# Interface swaps in a nanobody against a UPF0033 domain protein

The target was a UPF0033 domain-containing protein from Desulfurivibrio, or possibly one domain of it. The site comprised an acidic strand, the following loop and a neighbouring helix.

Target sequence: MSAAATPETIELDILGQVCPACLLVVLKEINQRRQEISDGQTRLLIRTDHRNATVTVTESARKMGYRVEVEKVDTYYQIVVDRH

Starting nanobody (VHH): QVQLVESGGGLVQTGGSLRLSCAASGRTFSIFTMGWFRQAPGKEREFVSSILLGSGRTFYANSVKGRFTISRDNAKNTVYLQMNSLKAEDTAVYYCAAGESVTTRAYLEEYYDYWGQGTQVTVSS

Structure prediction before any mutation:
């Protein structure tokens, strides 16, 4: 059993994207990968230059049962979404 | 629905250059990635280059890195592939592709939802 295996990190890059379309595409990606995230195969790293995108993504992903961490990195935000 | 139209293919000698264009039309607000794939006779289609339309971040297959440059004109919904120092192994049909994904794994065909008809590039000695 490989419960200790490191999940694959998939990067989603929405730097420079116009919102709210940027939010819709991120939420679509999270939903399309729900099984991979929930079973620990995949974690998502999302990059955005919009503070409010971090709020919306965090709220939605946490309601779906995921662990979400947000960090400001230099001039943009990183959101990590993985299983609890 | 999105339509993609390629142009700029043709016959060129080894060492020469070509510039491919791909214009997107239709419901283009949902397109976040555009790129180029190519297929030589008897081979599987392979990734050439892609660009994220928001950030402008670019990706290249190792075989073309340093020789090909992808660029975009978002106002025209158009991407370009400048192909320099062409070699015989670059001979292929070049396909434009567009996707609704923002993944940086844009070398995988599964992230592209729309495809052009292809334009022939032939590199002769």
């Amino acid at each position: 059993m490989s419960a200790a295996a490191t999940p694959e990190t998939i990067e989603l890059d929405i730097l420079g994207q116009v919102c709210p379309a940027c939010l819709l595409v991120v939420l679509k990606e999270i939903n399309q990968r729900r099984q991979e995230i929930s079973d620990g195969q995949t974690r998502l790293l999302i990059r955005t230059d919009h503070r409010n995108a971090t709020v919306t993504v965090t709220e939605s992903a946490r309601k779906m049962g995921y662990r979400v961490e947000v960090e400001k990195v230099d001039t943009y935000y990183q959101i990590v979404v993985d299983r609890h | 629905q999105v339509q993609l139209v390629e142009s700029g293919g043709g016959l060129v000698q080894t060492g020469g250059s070509l510039r491919l264009s791909c214009a997107a039309s239709g419901r283009t607000f949902s397109i976040f990635t555009m790129g180029w794939f190519r297929q030589a006779p008897g081979k599987e289609r392979e990734f050439v280059s892609s660009i994220l339309l928001g950030s402008g971040r670019t990706f290249y297959a190792n075989s073309v890195k340093g020789r090909f440059t992808i660029s975009r004109d978002n106002a025209k919904n158009t991407v370009y592939l400048q192909m320099n120092s062409l070699k015989a192994e670059d001979t292929a049909v070049y396909y434009c592709a567009a996707g609704e994904s923002v993944t940086t794994r844009a070398y995988l065909e599964e992230y592209y939802d729309y495809w052009g008809q292809g334009t022939q590039v032939t590199v002769s000695s």

All structures and binding effects were computed rather than measured, and may be mistaken. Numbering is sequential along each chain, not by an antibody scheme, and residues belong to the binder unless marked as the target's.

Initially, CDR3 lay along the target strand from Glu8 to Asp13, CDR2 met target Asp13 and Leu15, and CDR1 reached target Gln17 and helix residue Val25. Each step applied swaps to the best design so far, called the parent.

Step 1. Phe32Lys/Ser101Pro was flagged as probably binding more loosely than the parent. Phe32 in CDR1 had rested against target Gln17 and Val25, and Ser101 in CDR3 had hydrogen-bonded to target Glu29. The variant had no reliable pose, but a charge beside the target valine or a proline-constrained backbone may have been unfavourable.

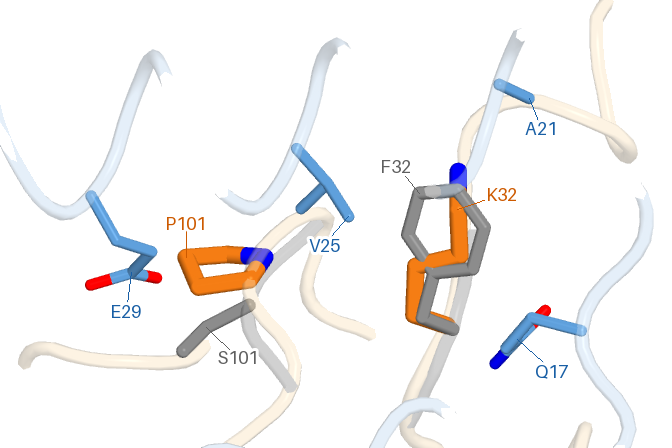
Phe32Lys/Ser101Pro on the parent's pose near target Gln17, Val25 and Glu29, with old side chains gray, new ones orange and target residues blue. In every panel, a dashed line is a polar contact in that particular model; the discussion ignores those that don't recur across predictions.

Step 2. For binding to the target, Phe32Tyr/Gly54Leu/Thr104Ile was predicted to be detrimental. Gly54 in CDR2 had grazed the target loop from Leu15 to Gln17, while Thr104 in CDR3 had hydrogen-bonded to the backbone of target Glu11. The new contacts were uncertain; leucine may have crowded the loop.

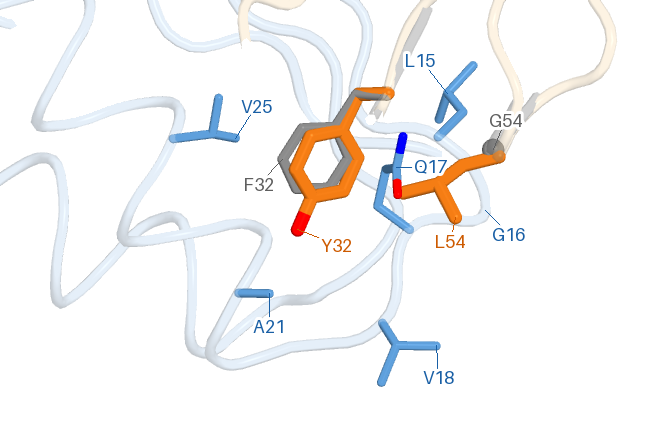
Phe32Tyr/Gly54Leu on the parent's pose near target Leu15, Gly16, Gln17 and Val25.

Step 3. Carrying Ser101Leu/Val102Ile, the binder was predicted to bind worse than the parent. Val102 had nestled among target Leu12, Ile14 and Val25 while pairing its backbone with target Asp13. That hydrophobic patch may lack room for another carbon, although the variant could not be placed confidently.

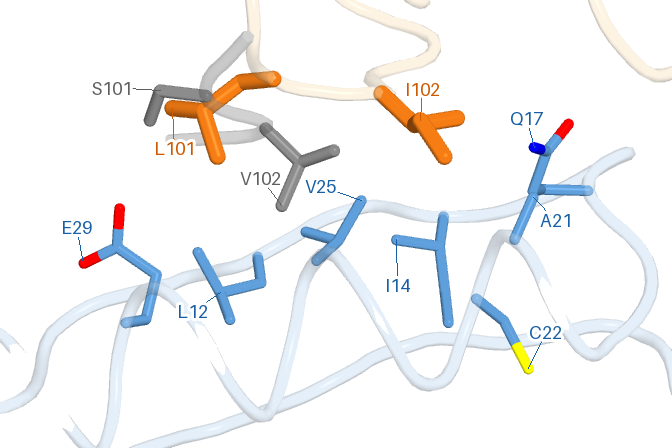
Ser101Leu/Val102Ile near target Leu12, Ile14, Val25 and Glu29.

Step 4. Gly54Gln/Ser55Tyr was expected to weaken binding. Ser55 had hydrogen-bonded to target Asp13 and, backbone to backbone, to target Leu15. No dependable complex emerged, and enlarging two adjacent residues may have distorted this CDR2 turn.

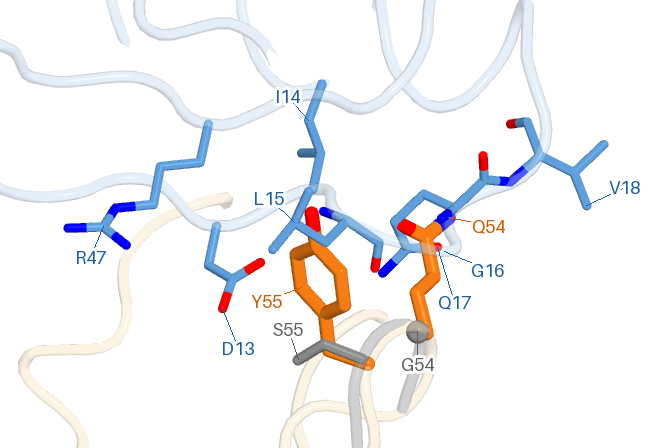
Gly54Gln/Ser55Tyr on the parent's pose near target Asp13, Leu15 and Gly16.

Step 5. With Phe32Tyr/Thr104Val, the target was predicted to be held about equally tightly, so the parent stayed. Tyr32 preserved the packing against target Gln17 and Val25. Val104 lost one hydrogen bond to target Glu11 but kept the backbone pairing and lay against target Glu11 and Asp13, suggesting that the threonine hydroxyl was dispensable. Arg105 lost both its contact with target Ile10 and its proximity to the like-charged target Arg33.

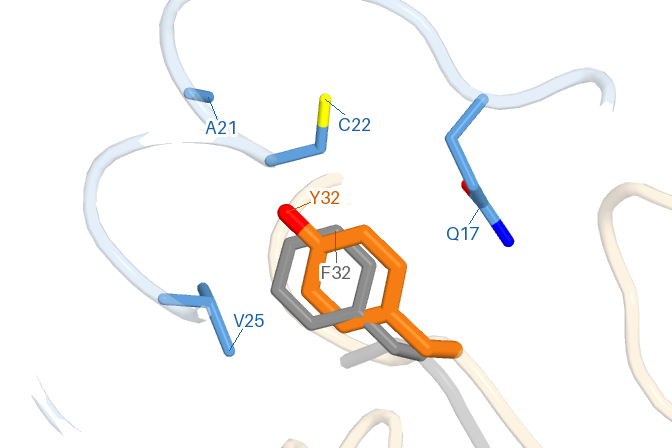
Phe32Tyr near target Gln17, Cys22 and Val25.

Step 6. Phe32Thr/Ser101Lys/Thr104Tyr was flagged as probably loosening the complex. It removed the ring beside target Val25, replaced the serine bonded to target Glu29 and added a ring by target Glu11. Without a trustworthy pose, the contacts did not explain the decline.

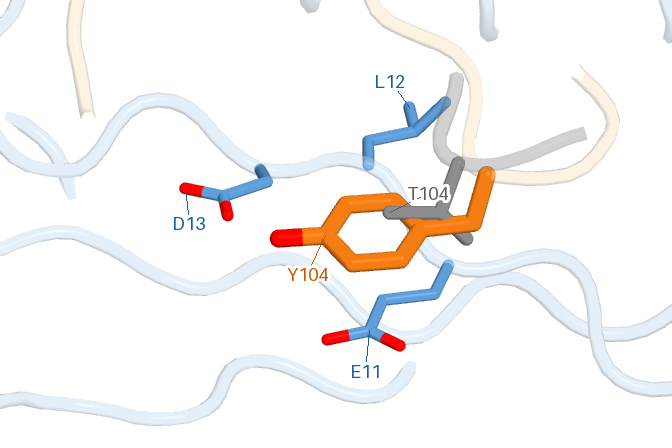
Thr104Tyr on the parent's pose near target Glu11, Leu12 and Asp13.

Step 7. Phe32Leu/Ser55Gly/Thr103Glu was computed to be detrimental to binding. The ring at 32 and the hydroxyl near target Asp13 both disappeared. Thr103 had skimmed target Ile10 to Leu12, so glutamate there may have been repelled by the acidic strand, though its placement was unresolved.

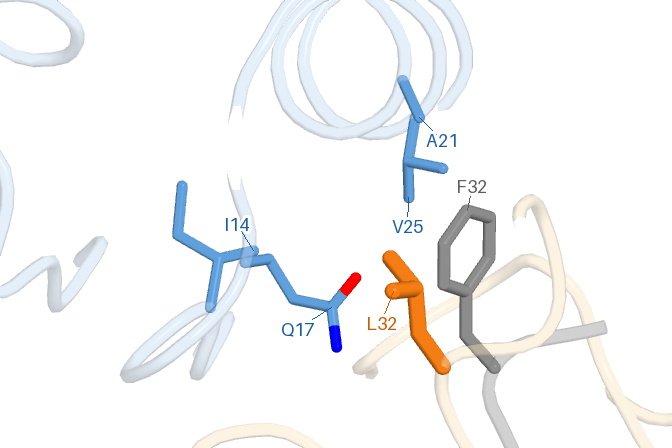
Phe32Leu near target Ile14, Gln17 and Val25.

Step 8. Carrying Gly54Asn/Val102Arg/Thr104Ile, the binder was modelled as binding worse than the parent. No convincing arrangement was found. One plausible cause was Arg102, which brought a long, charged side chain to the patch formed by target Leu12, Ile14 and Val25.

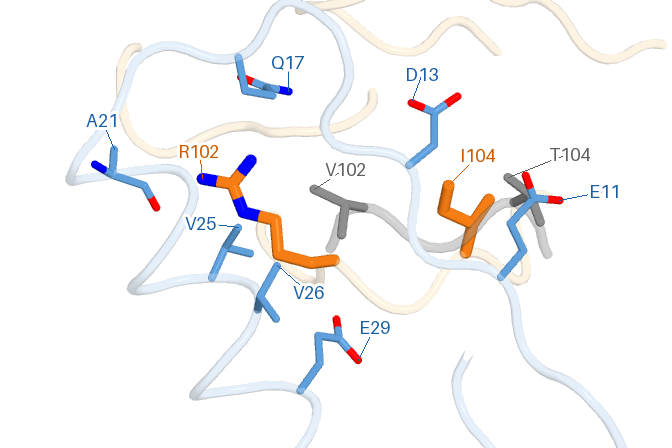
Val102Arg/Thr104Ile on the parent's pose near target Glu11, Asp13 and Val25.

Step 9. Leu52Pro/Glu100Leu/Ser101Ile was expected to reduce affinity. Leu52 had leaned on target Asp13, and Glu100 and Ser101 had made polar contacts with target Lys28 and Glu29. The new geometry was unclear, but hydrophobic residues may have suited that charged helix surface poorly, and proline may have bent CDR2.

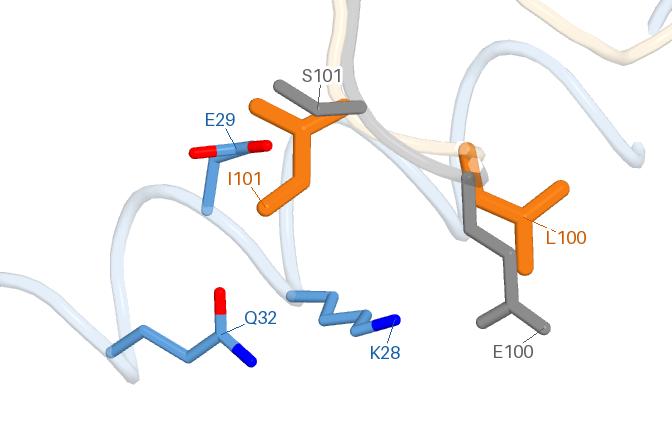
Glu100Leu/Ser101Ile on the parent's pose near target Lys28, Glu29 and Gln32.

Step 10. With Leu52Arg/Thr103Val, the target was predicted to be held more tightly, and this variant became the parent. Arg52 replaced leucine's packing with a hydrogen bond to the backbone of target Asp13, and Val103 settled against target Leu12, which threonine had only brushed. Phe32 gained contact with target Cys22, and Val102 with target Val26. These gains apparently outweighed the loss of Ser101's bond to target Glu29 and Arg105's contacts with target Glu8 and Ile10.

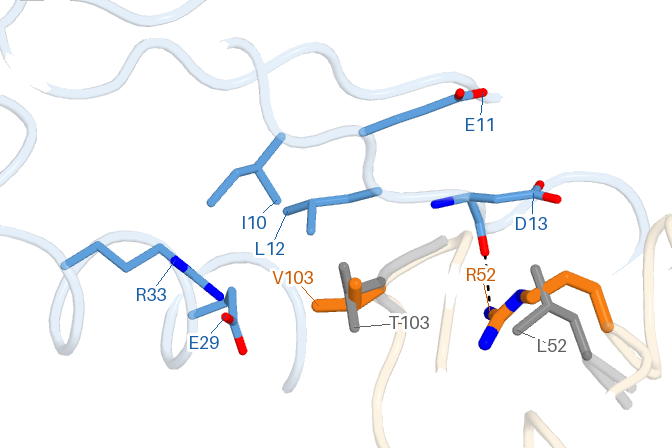
Leu52Arg/Thr103Val near target Ile10, Glu11, Leu12 and Asp13.

Step 11. Gly54Ser/Val102Phe was flagged as probably binding far more loosely than the new parent. Val102 had fitted among target Leu12, Ile14, Val25 and Val26. A phenyl ring may have been too large there, although no reliable pose supported this and Gly54 changed too.

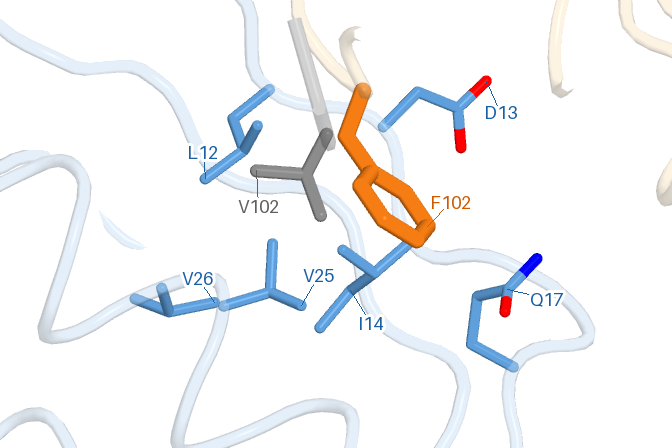
Val102Phe near target Leu12, Ile14, Val25 and Val26.

Step 12. For binding, Ile31Pro/Arg52Asn was predicted to be roughly neutral, and it was not retained. Neither residue at 31 touched the target consistently. Asn52 kept the hydrogen bond to the backbone of target Asp13, suggesting that an uncharged donor could serve. Val103 gained contact with target Ile10, while Val102 lost target Val26.

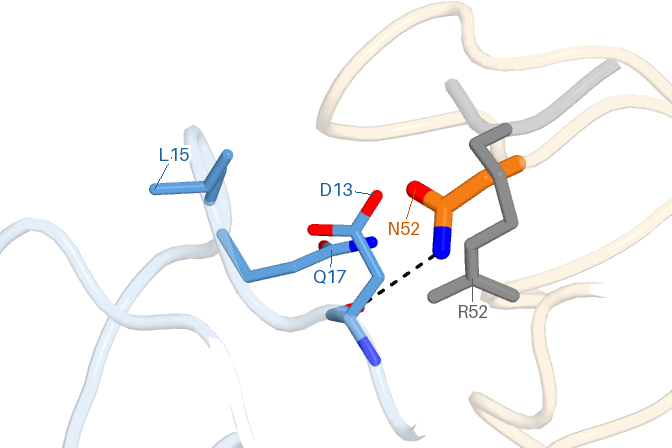
Arg52Asn near target Asp13, Leu15 and Gln17.

Step 13. Carrying Gly54Arg/Glu100Thr, the binder was predicted to bind less well than the parent. Arg54 gained a hydrogen bond to the backbone of target Gly16, while position 100 lost a marginal contact with target Val25. Phe32 parted from target Cys22 and Val25, and Ser55 lost its backbone bond to target Leu15, which probably cost more than the new bond supplied.

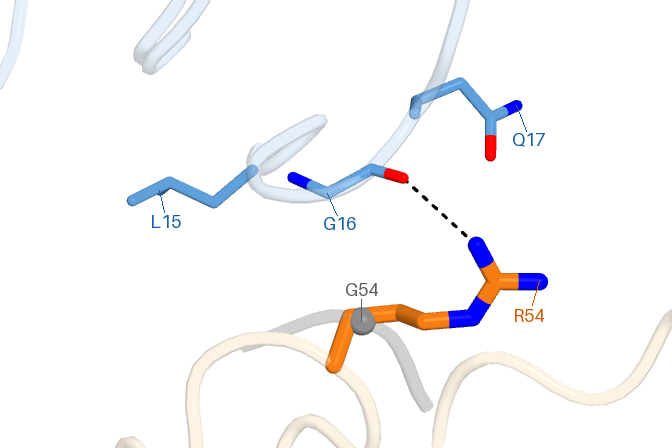
Gly54Arg near target Leu15, Gly16 and Gln17.

Step 14. Ile31Arg/Arg52Ser/Glu100Ser was expected to weaken binding greatly. Of the replaced residues, only Arg52 had engaged the target appreciably. Serine may have been too short to reach the backbone of target Asp13, but the complex was too uncertain to tell.

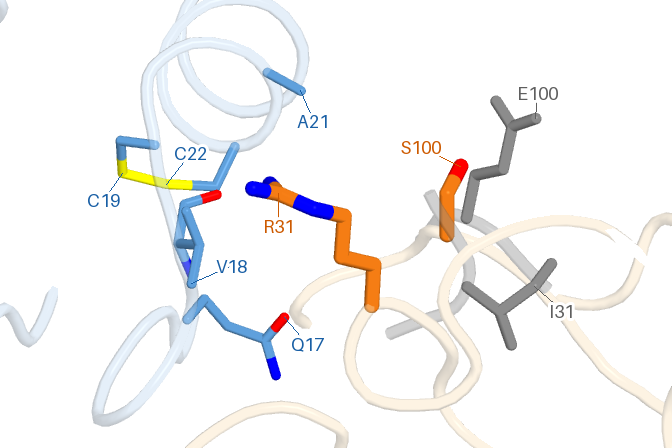
Ile31Arg/Glu100Ser on the parent's pose near target Gln17, Val18 and Cys22.

Step 15. With Phe32Trp/Leu53Phe/Gly54Ala, the target was predicted to be held much more weakly. Phe32 had lain against target Gln17, Cys22 and Val25, with Leu53 and Gly54 also bordering target Gln17. Enlarging all three may have overcrowded this corner, though the new contacts could not be established.

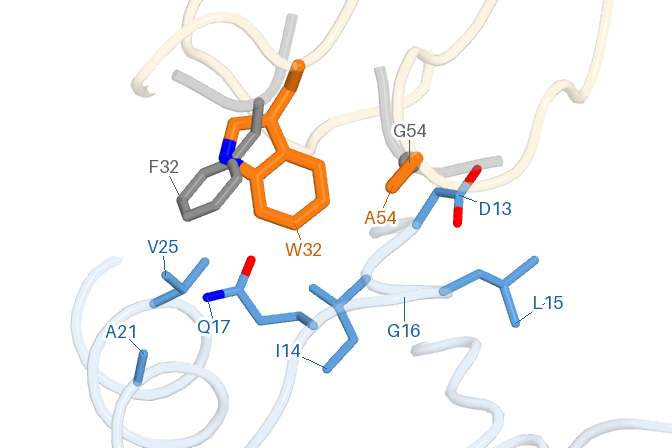
Phe32Trp/Gly54Ala near target Leu15, Gly16, Gln17 and Val25.

Step 16. Leu53Ser/Thr104Asn was flagged as probably giving a far looser complex. No credible pose resulted. Asparagine favours strand geometry less than threonine and may have disturbed the pairing with target Glu11. Leu53 had scarcely reached target Gln17, but might have supported CDR2 itself.

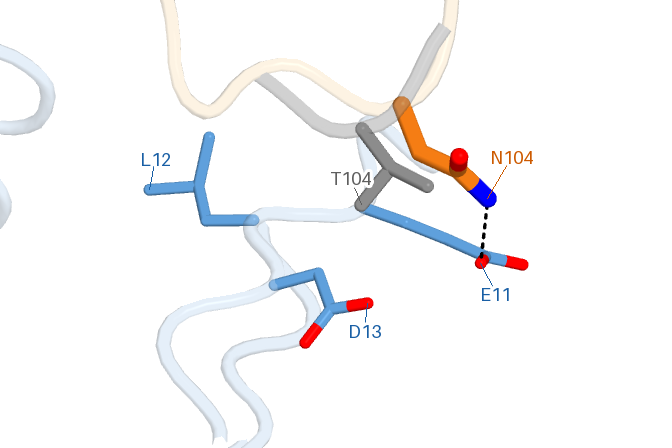
Thr104Asn near target Glu11, Leu12 and Asp13.

Step 17. For binding, Ser55His/Thr104Tyr/Ala106Pro was predicted to be strongly beneficial, and all three swaps were carried forward. His55 lost the backbone bond to target Leu15 but still hydrogen-bonded to target Asp13 and rested against both. Tyr104 kept the backbone pairing and packing with target Glu11. Pro106 made no lasting contact but may have stiffened CDR3. Arg57 and Arg105 regained salt bridges to target Asp13 and Glu8, respectively, and Arg105 returned to target Ile10, while Phe32 lost target Val25. No single swap could be credited, and Tyr104 had also appeared in the unfavourable step 6.

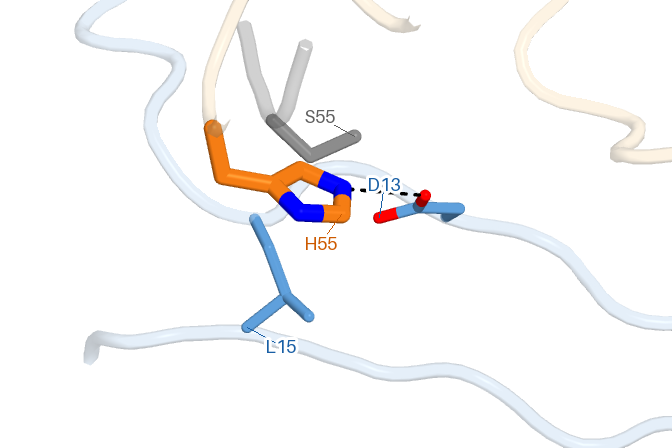
Ser55His near target Asp13 and Leu15.

Step 18. Carrying Arg52Phe/Val102Phe, the binder was predicted to bind far worse than the parent. Arg52 had by now added a salt bridge and packing to its hydrogen bond with target Asp13, and phenylalanine's side chain could supply neither polar interaction. Phe102 may again have overfilled the hydrophobic patch, although the pose was undetermined.

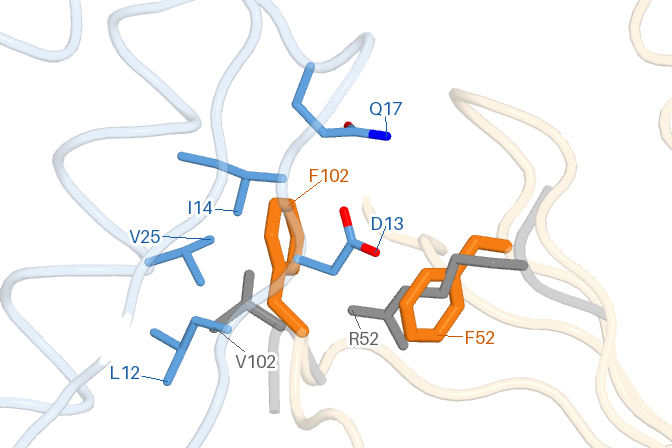
Arg52Phe/Val102Phe near target Leu12, Asp13, Ile14 and Val25.

The best design came from step 17 and carried Leu52Arg/Ser55His/Thr103Val/Thr104Tyr/Ala106Pro. It was predicted to bind far better than the start, with moderate confidence in its interface.

Final sequence: QVQLVESGGGLVQTGGSLRLSCAASGRTFSIFTMGWFRQAPGKEREFVSSIRLGHGRTFYANSVKGRFTISRDNAKNTVYLQMNSLKAEDTAVYYCAAGESVVYRPYLEEYYDYWGQGTQVTVSS

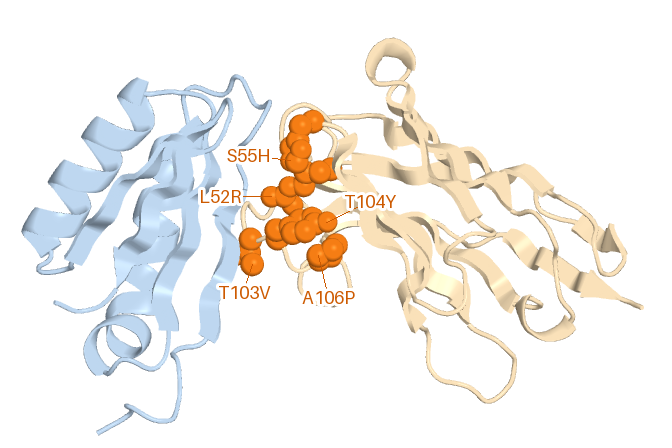
The final complex, with the target pale blue, the binder pale orange and side chains that differ from the start as orange spheres.

Overall, the predictions favoured a CDR3 that paired its backbone with target Glu11 and Asp13. This went with compact hydrophobic residues at 102 and 103 against target Leu12, and a strand-compatible residue such as threonine, valine or tyrosine at 104. The target's acidic strand suited hydrogen-bond donors at 52 and 55 and arginines at 57 and 105. Phenylalanine or tyrosine at 32 covered target Gln17 and the adjacent helix, and Tyr111 hydrogen-bonded to target Arg33.

The predictions disfavoured every variant that enlarged Val102, replaced Gly54, removed the ring at 32 or changed Leu53, Glu100 or Ser101. Because swaps always came in groups, these cautions are inferences from combinations.